Interviewer: The surface this minibinder covers includes two strand edges, a helix and nearby loops on the Ras-associating domain of human Ras association domain-containing protein 1.

Target: RGTSVRRRTSFYLPKDAVKHLHVLSRTRAREVIEALLRKFLVVDDPRKFALFERAERHGQVYLRKLLDDEQPLRLRLLAGPSDKALSFVLKENDS

Starting binder: EITFEEAVEYIKKNGTAGYARLYIESKEGIYRGRMRPYYDKELDEPAARITIRIMTEEEEEEEEEEQ

Predicted structure:
């Protein structure tokens, strides 16, 4: 008997587990979302999830939902070389 | 603010650029990742490796203190 693959409806990562993904500057946000769902074996509608950019300015936190065709790595590069200049959040859409 | 060409030159000179944190909100909690840019010489363009793992209590406290 082989090991069964566990499918999930939400993201789960065991303690000490690490997942890797490679992207290019032209990789679209929708592609990142779909790749993460596949990597974590999430069997739910990809359109329920969105990628948000997160920025802090003057002590305030701002979230902006990315359009499917925006390019997260490109956005990070345009923000400048400083660490933590930009971050991202993957979460379910509010609908 | 910088241009895309300036960003590419920065990565070529330094081997990387500033990373971005990536958070995955889940019913089980929040998973933390980093997007670390590098320059891919074979493709002649910027690329990045994203690494995702569970945040420890120390890492959560450090992020709170940095705010």
């Amino acid at each position: 008997r082989g090991t069964s693959v566990r499918r999930r409806t939400s993201f789960y990562l065991p303690k000490d587990a690490v997942k890797h993904l490679h992207v290019l500057s032209r990789t679209r946000a929708r592609e990142v979302i779909e790749a993460l769902l596949r990597k974590f074996l999430v069997v739910d509608d990809p359109r329920k999830f969105a990628l948000f950019e997160r920025a802090e300015r003057h002590g305030q936190v701002y979230l902006r939902k990315l359009l499917d065709d925006e390019q997260p790595l490109r956005l990070r590069l345009l923000a400048g070389p400083s660490d933590k200049a930009l971050s991202f959040v993957l979460k379910e859409n509010d609908s | 603010e910088i241009t895309f060409e300036e960003a590419v030159e920065y990565i070529k000179k330094n081997g990387t650029a500033g990373y971005a944190r990536l958070y995955i909100e889940s019913k089980e909690g929040i998973y933390r990742g980093r997007m670390r840019p590098y320059y891919d010489k074979e493709l002649d363009e910027p690329a990045a490796r994203i690494t995702i793992r569970i945040m420890t209590e120390e890492e959560e406290e450090e992020e709170e203190e940095e705010q």

How do they fit together?

Designer: Two binder strands pair with the target's strand edges, while a binder helix rests against the target helix. All structures and binding changes here come from computational prediction, not measurement.

Interviewer: What happens with E to G at position 1 and L to Y at position 22?

Designer: Predicted affinity holds steady. G1 only grazes target L78, while Y22 keeps the contact with target F88 and also reaches L51.

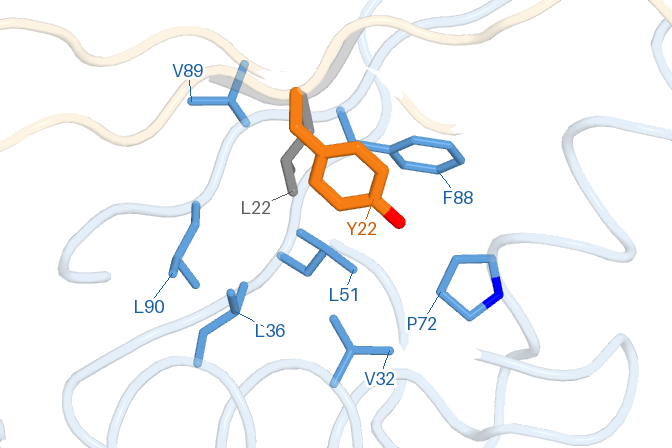
L to Y at position 22, old side chain gray and new orange, with target residues including L51 and F88 in blue. In every panel, a dashed line is a polar contact in that particular model; some don't hold up in repeat predictions, and the text doesn't count them.

Interviewer: And E to Q at position 45?

Designer: The design ranks about the same. A hydrogen bond replaces the salt bridge to target R26, and the bond to target S25 disappears, so the charge seems dispensable.

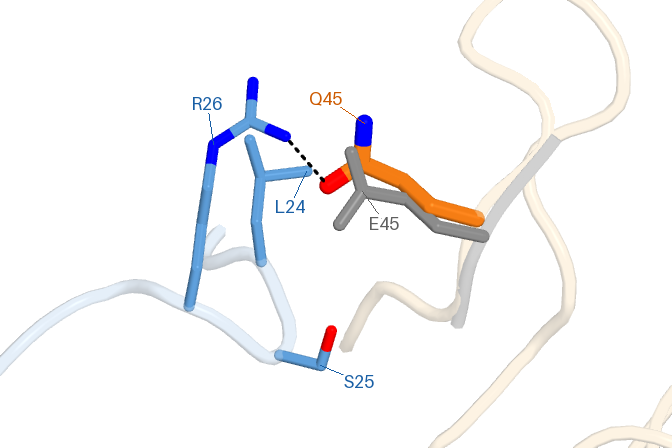
E to Q at position 45, beside target L24, S25 and R26.

Interviewer: What about R to G at position 21?

Designer: Predicted binding barely changes. Arginine holds target F88 through a backbone hydrogen bond, which glycine preserves while adding one to target S87.

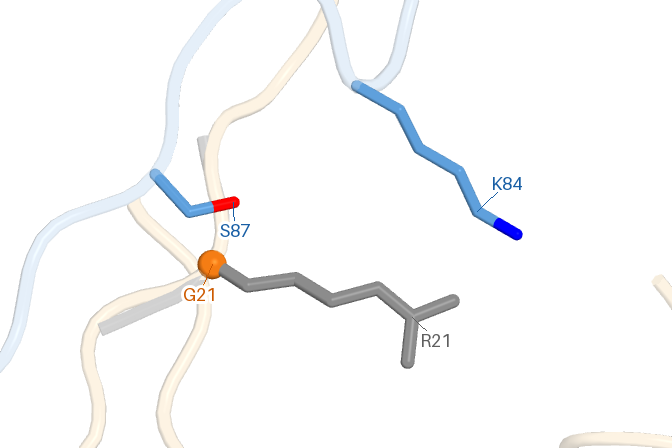
R to G at position 21, with target K84 and S87.

Interviewer: How about E to Q at position 25 with P to W at position 37?

Designer: The ranking stays level. Q25 retains its backbone pairing with target L90 but loses V89. W37 adds target R76 to proline's contacts with L73 and L77, while binder I2 loses its packing.

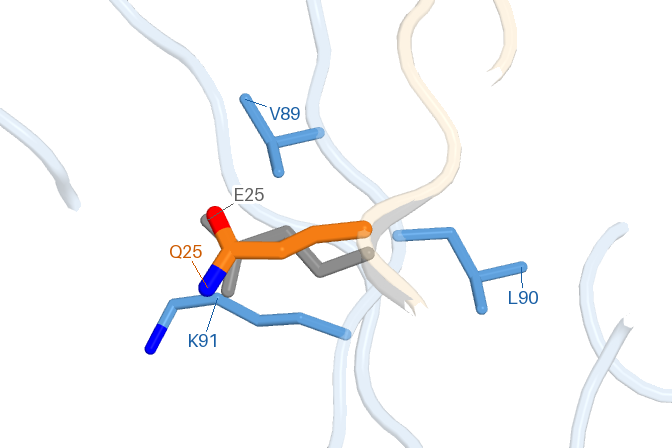
E to Q at position 25, near target V89, L90 and K91.

Interviewer: What does F to Y at position 4 do?

Designer: It leaves predicted affinity much the same. Both rings lie against target S25 and R74, and the hydroxyl's new hydrogen bond to S25 may merely replace one with water.

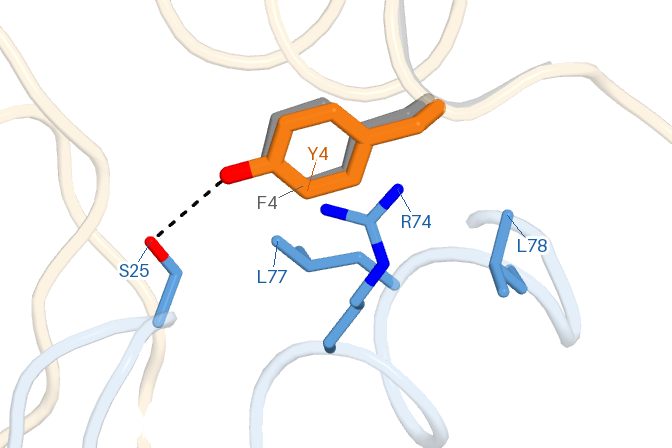
F to Y at position 4, with target S25 and R74.

Interviewer: And T to I at position 51?

Designer: This design is predicted to bind about as tightly. Isoleucine still touches target H20 but cannot make threonine's hydrogen bond to it. Binder R49 supplies one, possibly compensating.

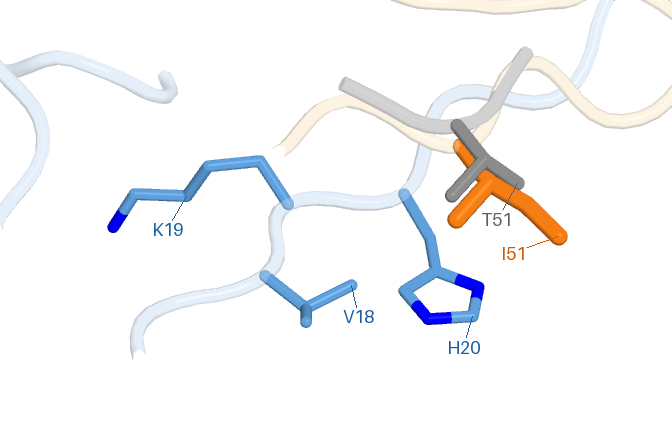
T to I at position 51, beside target V18, K19 and H20.

Interviewer: What about I to Y at position 52?

Designer: The rank hardly moves. Tyrosine keeps the backbone bond to target K19 and the contact with F40, and extends to target L36 and K39. The extra reach brings no evident benefit.

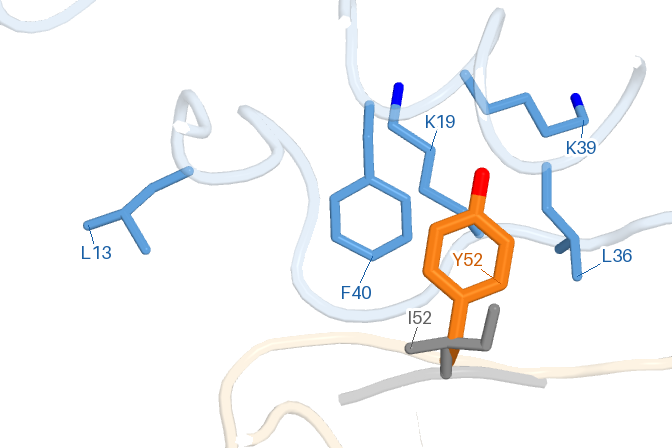
I to Y at position 52, among target K19, L36, K39 and F40.

Interviewer: How do Y to L at position 31 and I to E at position 54 fare?

Designer: They make little predicted difference, leaving the starting binder as the best design so far. L31 gives up target F11, Y12 and a hydrogen bond to L13, but finds F40. E54 loses target K15 and only brushes L13. New contacts elsewhere may offset these losses.

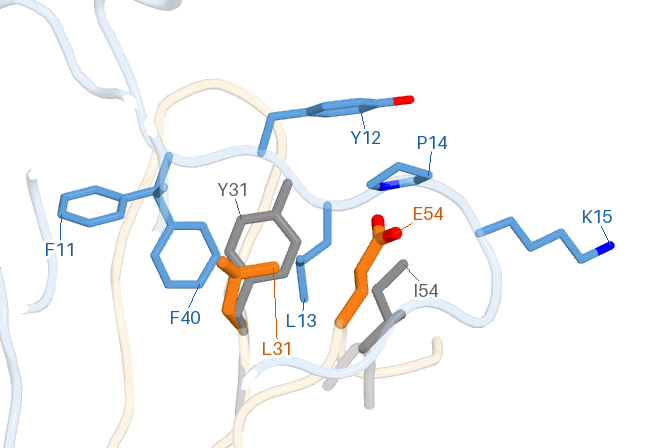
Y to L at position 31 and I to E at position 54, with target F11, L13, K15 and F40.

Interviewer: And A to S at position 20 with I to Y at position 54?

Designer: Predicted affinity is essentially unchanged. S20 stays against target R76 and trades contact with F88 for a hydrogen bond to the target's L86 backbone. Y54 keeps target K15 but loses L13.

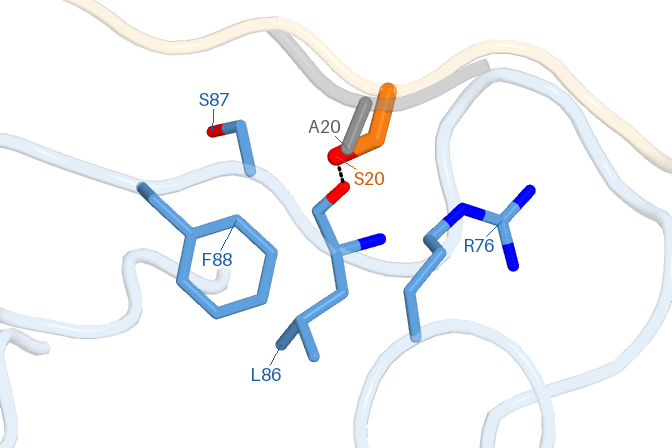
A to S at position 20, near target R76, L86 and F88.

Interviewer: What about G to P at position 18?

Designer: Predicted affinity rises slightly, making this the best design so far. Proline keeps the backbone bond to target R76 and rests against target P81, where glycine makes a backbone hydrogen bond. Its ring restricts the backbone, which may steady this binder loop. P18 carries forward.

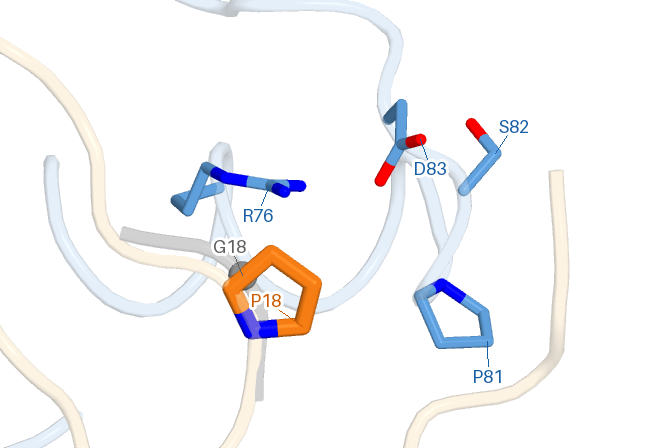
G to P at position 18, with target R76, P81 and D83.

Interviewer: What comes of E to V at position 1 and S to W at position 26?

Designer: The design ranks level with the best so far. Position 1 still only skims the target. W26 loses serine's hydrogen bond to the target's F11 backbone but reaches nonpolar target L37, V42 and F49. Binder K27 also approaches the like-charged target R6, so gains and costs may cancel.

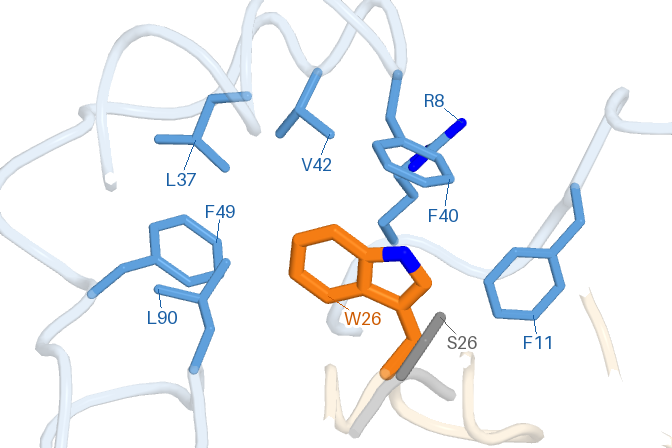
S to W at position 26, among target F11, L37, V42 and F49.

Interviewer: And S to D at position 26?

Designer: That mutation is predicted to impair binding. Aspartate retains the hydrogen bond to target F11, but its packing shifts from F11 to S10. Since serine and tryptophan both appear acceptable, the likely problem is a charge beside a nonpolar patch.

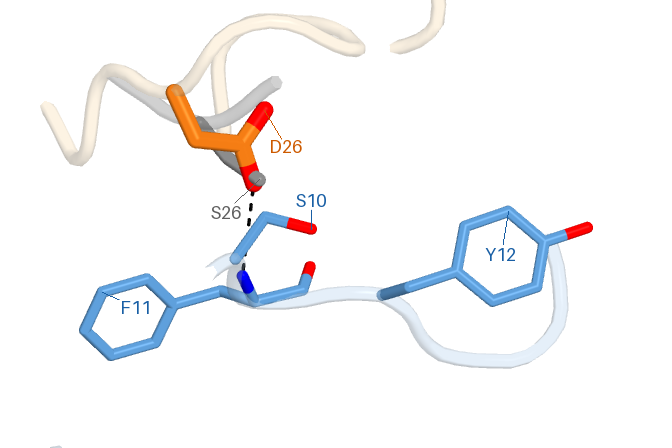
S to D at position 26, beside target S10, F11 and Y12.

Interviewer: How about A to M at position 17 with L to Y at position 22?

Designer: This design is predicted to bind more tightly, and both mutations carry forward. Where alanine scarcely reaches target L77, the longer methionine lies against L77 and G80. Y22 again adds target L51 to F88. Its earlier neutral showing hints that methionine matters, but no design isolates either mutation.

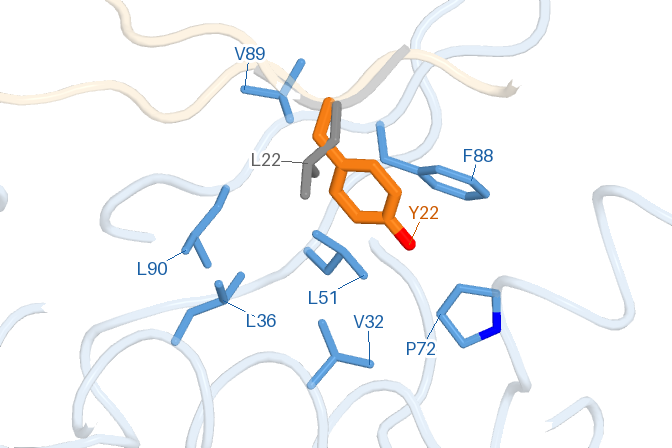
L to Y at position 22, with target L51, P72 and F88.

Interviewer: What about E to G at position 1 with T to I at position 51?

Designer: Predicted affinity rises, and both join the best design so far. G1, like glutamate, only grazes target L78 and A79. I51 stays against target H20 without threonine's hydrogen bond. These contacts do not explain the gain. Both mutations appear in earlier neutral designs, so the combination or the surrounding sequence may matter.

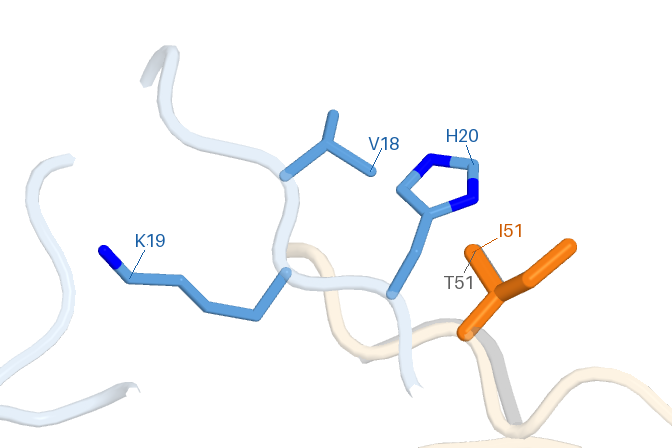
T to I at position 51, near target V18, K19 and H20.

Interviewer: And K to D at position 27?

Designer: The design ranks lower, so lysine stays. Aspartate forms a salt bridge with target R8 but loses lysine's packing and backbone hydrogen bond with target S10. Binder Y23 and E25 also lose contact with target V89, suggesting that the new pairing disturbs the adjoining strand.

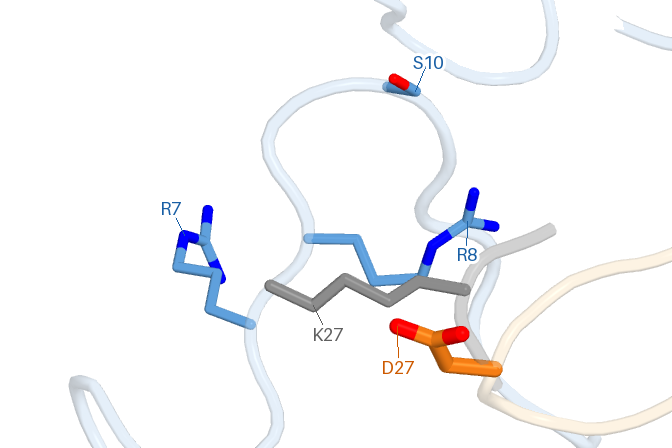
K to D at position 27, with target R7, R8 and S10.

Interviewer: Which design is best overall?

Designer: The one carrying G1, M17, P18, Y22 and I51. It ranks far higher than the start, and its interface is predicted with confidence.

Its sequence: GITFEEAVEYIKKNGTMPYARYYIESKEGIYRGRMRPYYDKELDEPAARIIIRIMTEEEEEEEEEEQ

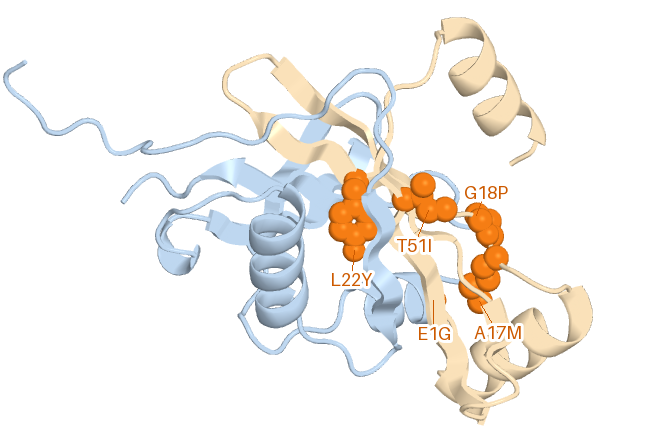
The final complex, target pale blue and binder pale orange, with side chains that differ from the start as orange spheres.

Interviewer: What does this target want from a binder?

Designer: The predictions favor backbone pairing along both strand edges: binder positions 21, 23 and 25 with target L86, F88 and L90, and binder positions 48, 50 and 52 with target V23, L21 and K19. Nonpolar side chains accompany that pairing, with binder I24 and I52 against target F40, and binder F4, M35 and P37 on the target helix around L73 to L77.

They also favor proline at binder position 18, slightly, and methionine at 17 together with tyrosine at 22, extending the packing toward target G80 and L51. Isoleucine at 51 with glycine at 1 is favored in that setting, though neither earns separate credit.

The mutations to avoid are aspartate at binder position 26, where uncharged residues fare better, and at 27, where lysine does. Elsewhere, an added hydrogen bond or a larger side chain often leaves predicted binding unchanged, so each new contact needs weighing against what it displaces.